# Designing a minibinder for a DUF4276 domain-containing protein

The target, a DUF4276 domain-containing protein from Archangiaceae: MIPCLVVRGEANALVLRKLLEPEFGHALQVLGTDFFSESVSLARSVLSNRKAIVALVAGTRSAELQKIRELHRFLVYALVQVECPDLWKVVLVVPDTESLLFQTRGVLSQVLEREPTEEEWNRGQTEPLQVLEQIFGLKEIRLDKELCRRLESVDVSCLAEHPVVQQVRRFFRDHREGRSTLNL

The starting binder: MNYKEVMKIGKKAAKQLKALGKKKKKNKGDSSAVSSINDELLKVATSALSAAKAWLDSNSGSSKSEEYQEVKRIFTKLIMLYVIAYIDN

A model of the two together, with the target as the first chain:
């Protein structure tokens, strides 16, 4: 079984690849897409067409519990139609996967090539994507390309303790050790 | 409701969500217990987040204050704790 992680954004994929490759090696595939809907479609395609286990990492794009539950239900429903639940895991990041870049001032400072202001840091705890858009004056794919360029030289090792990274590591470890994972 | 009361509610809820997450993990083979714990997770999170949101809405004119930022941080933390307990277990 090929371990695959699917996420929206090449920058997010690069961060997660840097964090997971030391443990899982070249066998791990980390796949970034341009859009959220593409990440769901890609996860389904990989499950259908390959002998793979899939972690789908998705930003909730909302802090509202009802909307988070609806998104989770939608993603579970989309994957359960394709493959048995022990072969995939949905992992959510609140509110955006770019929250990873705001976990420590050190990572963010490397991305910005300067210290963040107090406003940037505080606002980035709840609106990370909007703060990055404002800082760089870029959106969507163009922002993603700029983040990728900067992230090539960034040390993200301190993010290993992030709950998202730990959930993905546990899922892939449990499969590699021949244990079924519980899907919630 | 004042700042101190909202923060007390938020901190209590954070402890409750962590405890419920641990309880859920211990009961993962018991679907009835898991369902009951999930219902309680939602109840605890919804109550505390409603209180924090009401305070933030009422105090939006002071959004740069340290108190506002602290309530905003606990609001975000509660969402994260709920998601971890609901999904990861």
């Amino acid at each position: 079984m090929i371990p695959c992680l699917v996420v929206r954004g090449e920058a997010n994929a690069l961060v997660l690849r840097k964090l997971l490759e030391p443990e899982f090696g070249h066998a791990l595939q980390v796949l970034g897409t341009d859009f959220f809907s593409e990440s769901v479609s890609l996860a389904r395609s990989v499950l259908s067409n390959r002998k793979a286990i899939v972690a789908l990492v998705a930003g909730t794009r909302s802090a509202e519990l009802q909307k988070i539950r609806e998104l989770h239900r939608f993603l579970v429903y989309a994957l359960v139609q394709v493959e048995c639940p022990d072969l995939w895991k949905v992992v959510l990041v609140v509110p955006d996967t770019e929250s990873l870049l705001f976990q420590t001032r050190g990572v963010l400072s490397q991305v910005l090539e300067r210290e963040p202001t107090e406003e940037e840091w505080n606002r980035g705890q709840t609106e990370p994507l909007q703060v990055l858009e404002q800082i760089f004056g870029l959106k969507e794919i163009r922002l993603d390309k700029e983040l990728c360029r900067r992230l090539e030289s960034v040390d993200v090792s301190c993010l290993a303790e992030h709950p998202v990274v730990q959930q993905v590591r546990r899922f892939f470890r449990d499969h590699r050790e021949g244990r079924s994972t519980l899907n919630l | 409701m004042n700042y101190k009361e909202v923060m007390k509610i938020g901190k209590k809820a954070a402890k409750q969500l962590k405890a419920l997450g641990k309880k859920k993990k211990k009961n993962k083979g018991d679907s009835s217990a898991v369902s009951s714990i999930n219902d309680e997770l939602l109840k605890v999170a919804t109550s505390a987040l409603s209180a924090a949101k009401a305070w933030l809405d009422s105090n939006s004119g002071s959004s740069k204050s340290e108190e506002y930022q602290e309530v905003k941080r606990i609001f975000t933390k509660l969402i994260m704790l709920y998601v971890i307990a609901y999904i990861d277990n």

All structures and binding effects here are computed predictions; none was measured.

## The third helix and the chain ends

What happens with Tyr82Phe, where the binder's third helix meets target Leu65 and Arg69? By the model, the variant is more likely to bind, and it becomes the working design. Phe82 keeps Leu65, the pose shifts, and binder Lys72 forms a salt bridge with target Glu127. A ring without a hydroxyl may better suit the nonpolar leucine.

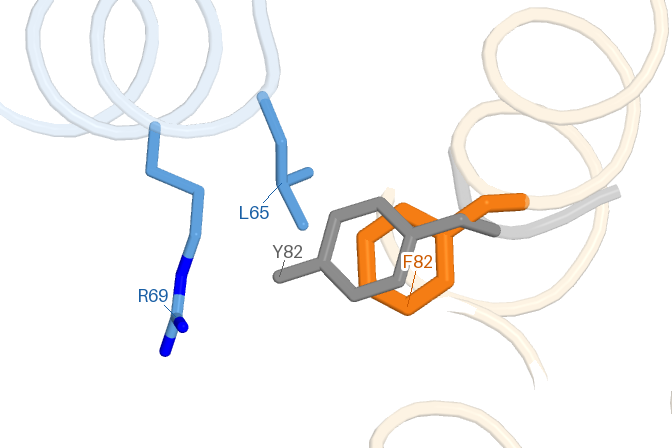
Tyr82Phe beside target Leu65 and Arg69, with the old side chain gray, the new one orange and target residues blue. Throughout, dashed lines are the polar contacts of just the one model drawn; a bond that most other predictions lack is treated as absent in the text.

How about Phe75Trp/Met80Lys, replacing residues that graze target Ala63 and Val94, respectively? Predicted binding becomes less likely. The binder shifts, Trp75 meets target Tyr77, and Lys80 finds no lasting partner. Either added bulk or a charge near valine could be responsible.

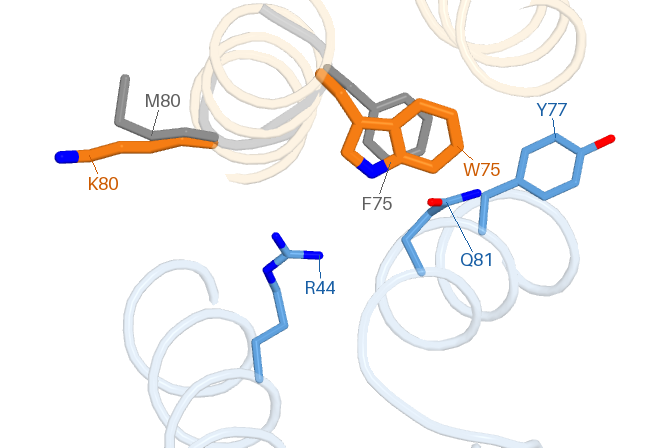
Phe75Trp/Met80Lys with target Arg44, Tyr77 and Gln81, the old binder overlaid on the new pose.

What does Phe82Tyr/Ile84Thr do to side chains resting on target Leu65 and Pro163? The model makes this variant less likely to bind. Tyr82 regains target Arg69, but Thr84 only brushes Pro163 and Gln167, and the Glu127 salt bridge disappears. This fits a preference for Phe82, though threonine may contribute.

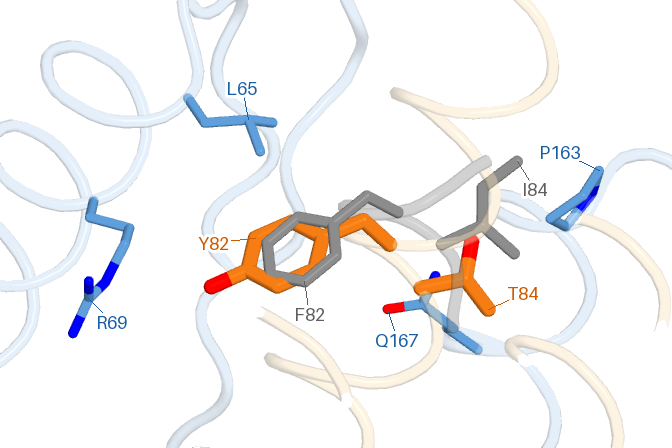
Phe82Tyr/Ile84Thr with target Leu65, Arg69, Pro163 and Gln167.

And Lys25Tyr/Asn89Leu, in the first helix and at the chain's end, both just within reach of target Gln167? Binding is far less likely, by the model. Tyr25 meets target Arg170 and Leu89 meets Gln167, while binder Leu49 loses target Leu65. Hydrophobic groups may suit this polar edge poorly.

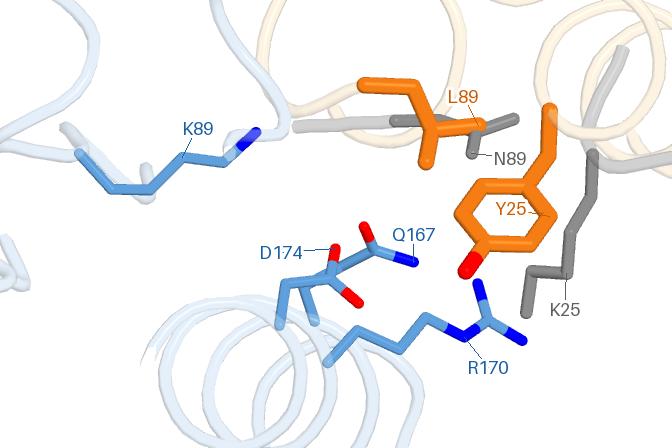
Lys25Tyr/Asn89Leu near target Gln167, Arg170 and Asp174.

## Around target Ala63 and Val94

Binder Arg73 lies along target Asn122, Gln125 and Thr126, and Ile79 against Ala63, Leu65 and Val94, so what follows from Arg73His/Ile79Met? The prediction is a design less likely to bind. It adopts a different pose, with His73 unengaged and Met79 on target Phe74. Perhaps the longer methionine fits the original site badly.

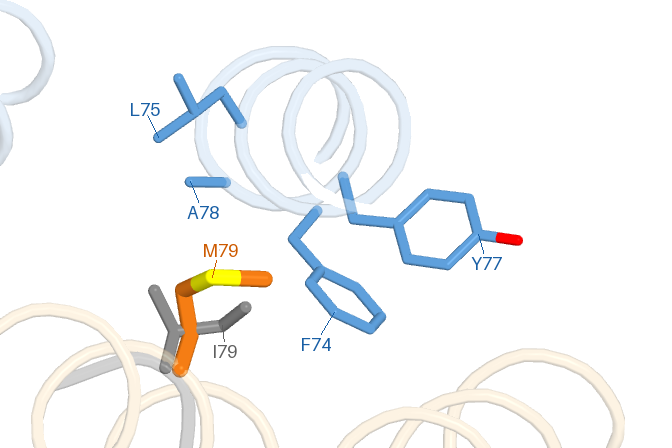
Ile79Met near target Phe74, Leu75 and Tyr77, the old binder overlaid on the new pose.

What about Phe75Gln/Ile79Val, changing that same isoleucine and the ring skimming target Ala63? This pair is more likely to bind, by the model, and is carried forward. Gln75 settles against Ala63, and Val79 touches target Ala63, Ile68 and Val94. Less bulk may let the helix seat better, though neither substitution is isolated.

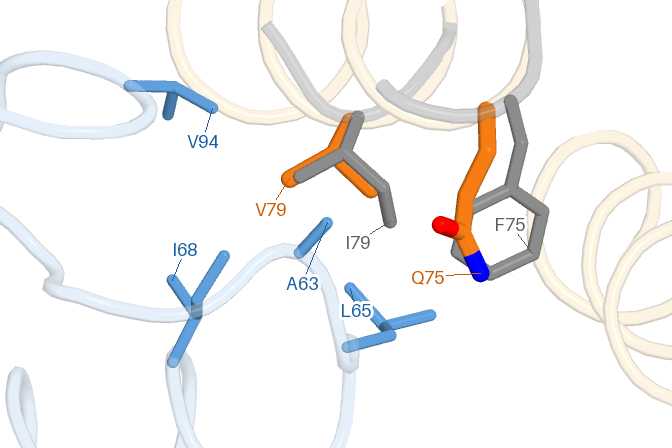
Phe75Gln/Ile79Val with target Ala63, Leu65, Ile68 and Val94.

Where does Leu42Arg/Val83Pro lead, given that Leu42, in the second helix, contacts target Arg69 and Val83 contacts Val94? The model finds binding far less likely and cannot place the binder reliably. Arginine would face a like charge, and proline removes a helical backbone hydrogen bond; either might suffice.

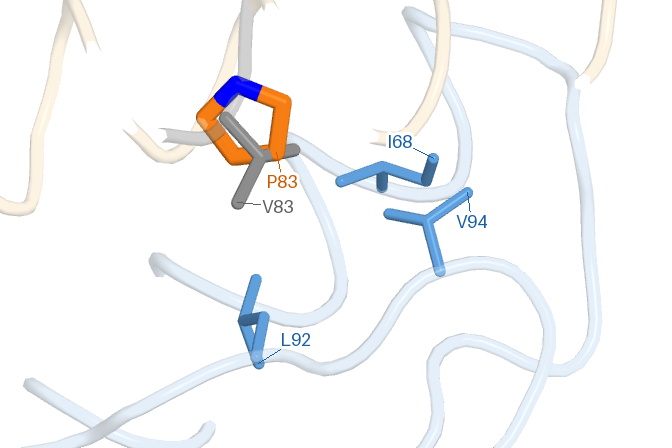
Val83Pro overlaid on the earlier pose, near target Ile68, Leu92 and Val94.

How does Ala45Trp/Ile84Asn fare, with Ala45 at the fringe of target Leu65 and Ile84 against Pro163? It is predicted to be much less likely to bind. No dependable pose emerges, so crowding by tryptophan and the loss of isoleucine's contact remain guesses.

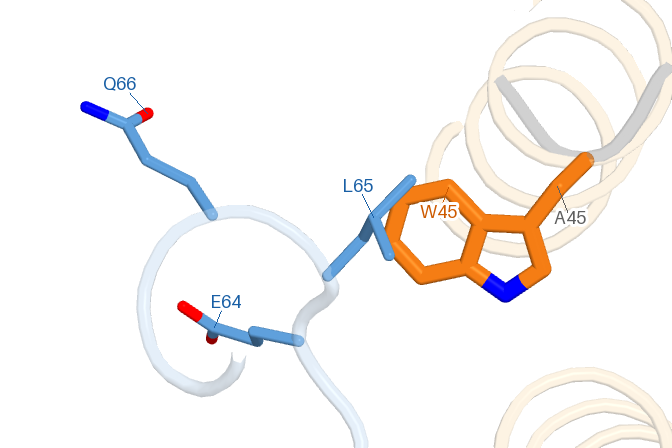
Ala45Trp overlaid on the earlier pose, near target Glu64, Leu65 and Gln66.

## Near target Pro95 and Thr126

Does Thr76Val matter, where binder threonine leans on target Pro95? The modelled likelihood of binding is about the same, so the working design stands. Val76 keeps Pro95 and adds target Thr126. The similar shapes may make these side chains interchangeable here.

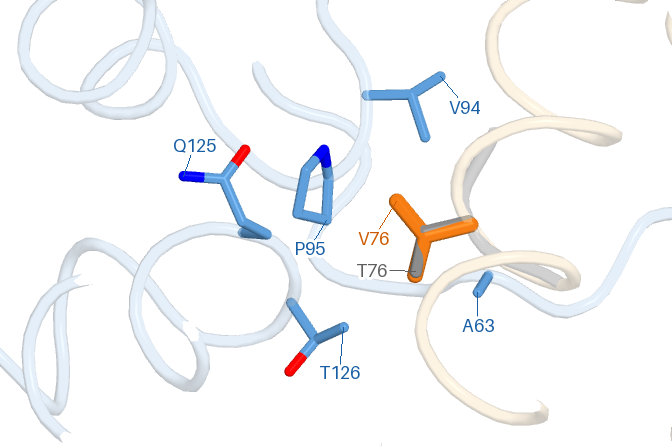
Thr76Val among target Ala63, Val94, Pro95, Gln125 and Thr126.

What of Arg73Thr/Thr76Met, altering that Pro95 contact and the arginine spanning target Asn122, Gln125 and Thr126? Again the model sees little change, and the pair is dropped. Thr73 makes no stable contact, while Met76 reaches target Ala63, Pro95 and Thr126. Gains and losses may cancel.

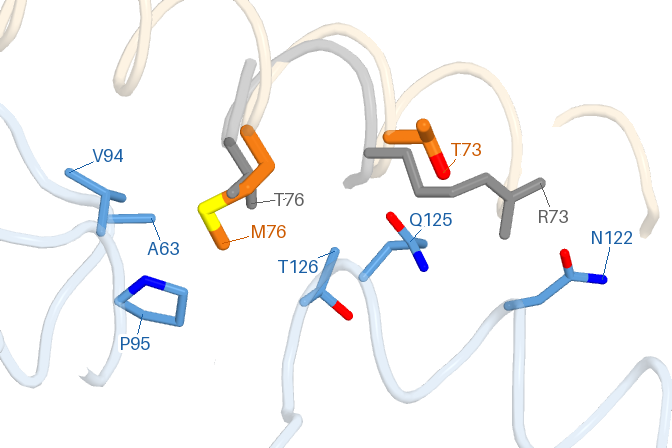
Arg73Thr/Thr76Met with target Ala63, Pro95, Asn122, Gln125 and Thr126.

## Around target Leu65 and the interface edges

Binder Ala45 is marginally near target Leu65, and Val79 touches Ala63, Ile68 and Val94; what does Ala45Met/Val79Ala bring? Binding becomes more likely, by the model, and this is the new working design. Met45 rests on Leu65, while Ala79 retains Ala63 and Val94. Flexible methionine may fill a gap while alanine makes room, but their shares are unknown.

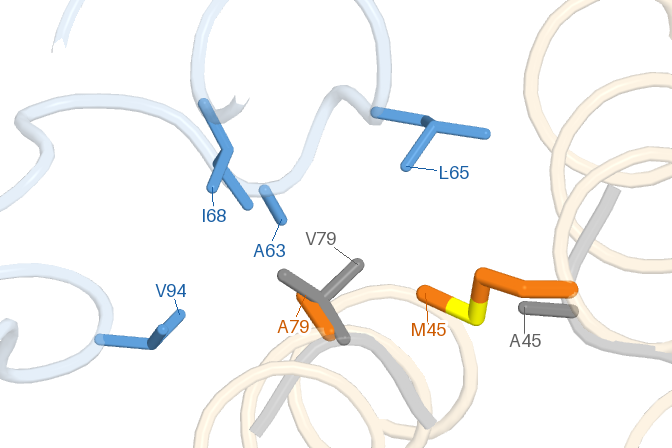
Ala45Met/Val79Ala with target Ala63, Leu65, Ile68 and Val94.

What comes of Lys53Pro, at a second-helix residue that scarcely reaches target Glu64? The variant is about as likely to bind, by the model, and is not kept. Pro53 has no consistent target contact, suggesting the lysine contributes little. The contacts do not explain why this helix tolerates proline.

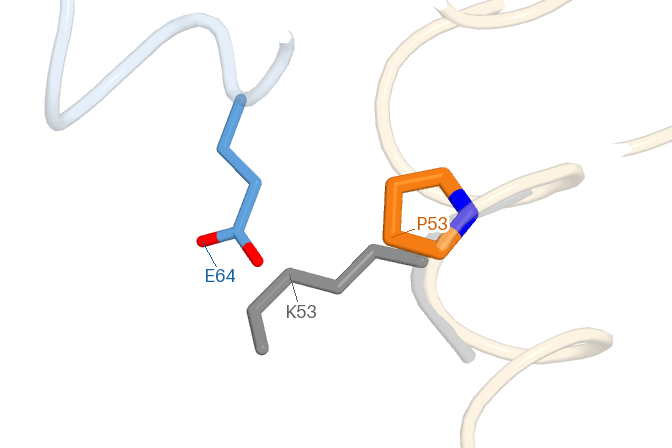
Lys53Pro near target Glu64.

And Leu49Met/Tyr86Val, where the leucine sits on target Leu65 and the tyrosine brushes Arg69? Predicted binding is essentially unchanged, as is the working design. Met49 holds Leu65, although binder Met45 loses it, and Val86 has no regular partner. Either nonpolar side chain seems adequate at position 49.

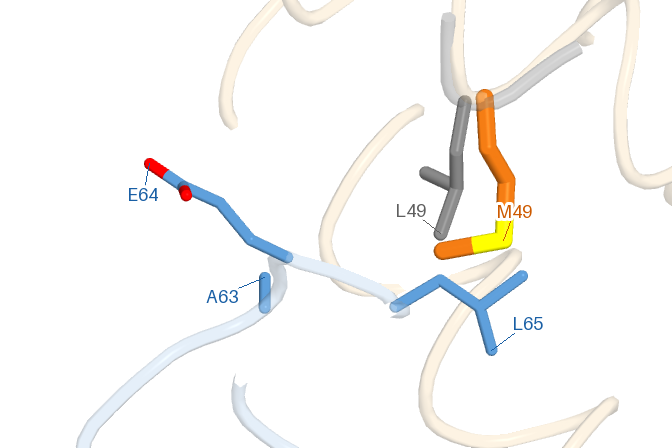
Leu49Met beside target Ala63, Glu64 and Leu65.

What is the effect of Lys28Arg/Gln69Asn, with loop residue Lys28 near target Arg170 and binder Gln69 skirting target Arg123, Thr126 and Glu127? The model rates binding about equally likely, and neither is retained. Arg28 still faces a like charge and Asn69 loses touch, so these conservative changes probably alter little of importance.

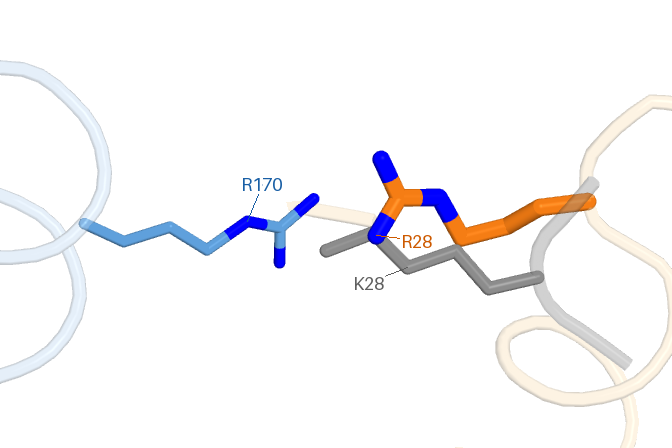
Lys28Arg near target Arg170.

How does Lys53Asp/Phe82Leu turn out, changing the faint contact with target Glu64 and the ring on Leu65? The result is less likely to bind, by the model. Leu82 keeps Leu65, but Asp53 meets Glu64, and binder Asp57 also comes near it. Repulsion between acids is plausible, as is a cost from losing the ring.

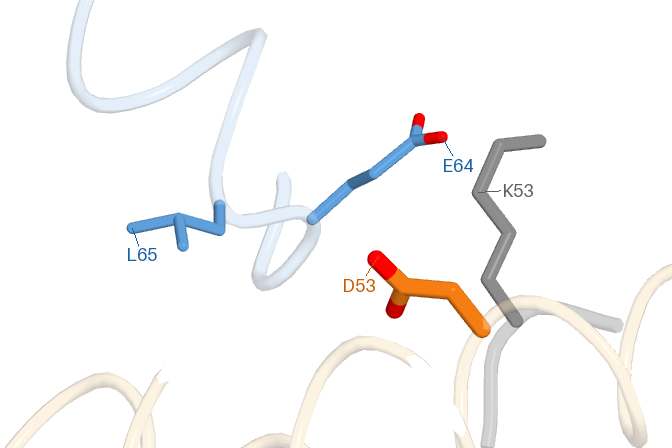
Lys53Asp beside target Glu64 and Leu65.

## Near target Pro95 and Pro163

What happens with Thr76Val/Ile84Glu, when Thr76 now only skims target residues including Pro95 and Thr126, and Ile84 rests on Pro163? The model makes this variant more likely to bind, and it is kept. Val76 engages Pro95 and Thr126, while Glu84 just grazes Pro163. Valine alone was neutral in an earlier background, so the gain may come from glutamate or from valine's altered surroundings; the contacts do not settle it.

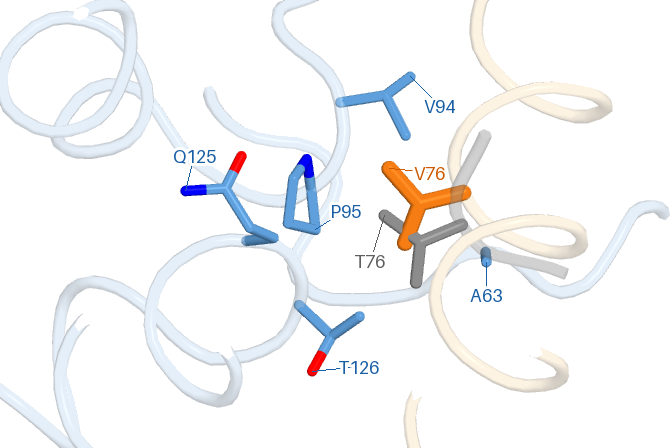
Thr76Val among target Ala63, Val94, Pro95, Gln125 and Thr126.

## What the target asks of a binder

The best design carries Ala45Met/Phe75Gln/Thr76Val/Ile79Ala/Tyr82Phe/Ile84Glu. By the model, it is far more likely to bind than the start, and its interface is confidently predicted.

Its sequence: MNYKEVMKIGKKAAKQLKALGKKKKKNKGDSSAVSSINDELLKVMTSALSAAKAWLDSNSGSSKSEEYQEVKRIQVKLAMLFVEAYIDN

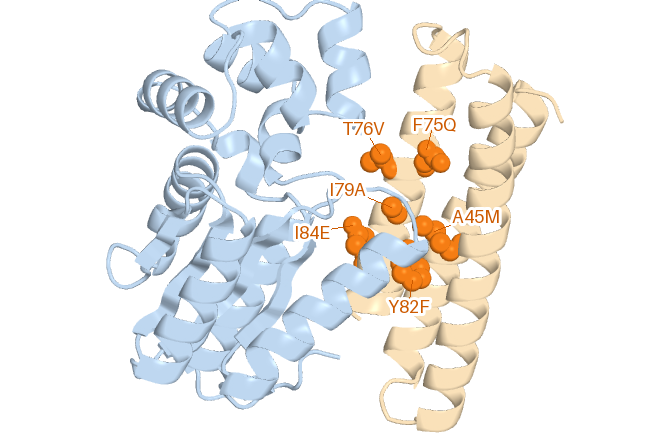
The final complex, with the target pale blue, the binder pale orange and side chains differing from the start as orange spheres.

The predictions favor nonpolar cover for target Leu65, supplied by binder Leu42, Met45, Leu49 and Phe82, with phenylalanine preferred to tyrosine. They favor a small side chain at binder position 79, facing target Ala63 and Val94, with Met80 also on Val94 and Val76 on Pro95 and Thr126.

Around this core, binder Lys72 pairs with target Glu127, Tyr86 hydrogen-bonds to Arg69, and Ile87 meets His72. Binder Arg73 covers target Asn122, Gln125 and Thr126, though it and Tyr86 appear replaceable. Binder positions 75 and 84 accept polar residues, glutamine and glutamate.

The predictions caution against tryptophan at binder positions 45 and 75, methionine at 79, lysine at 80, proline at 83, like charges facing target Arg69 or Glu64, and hydrophobic additions near target Gln167. Each warning comes from paired substitutions, so the individual blame remains uncertain.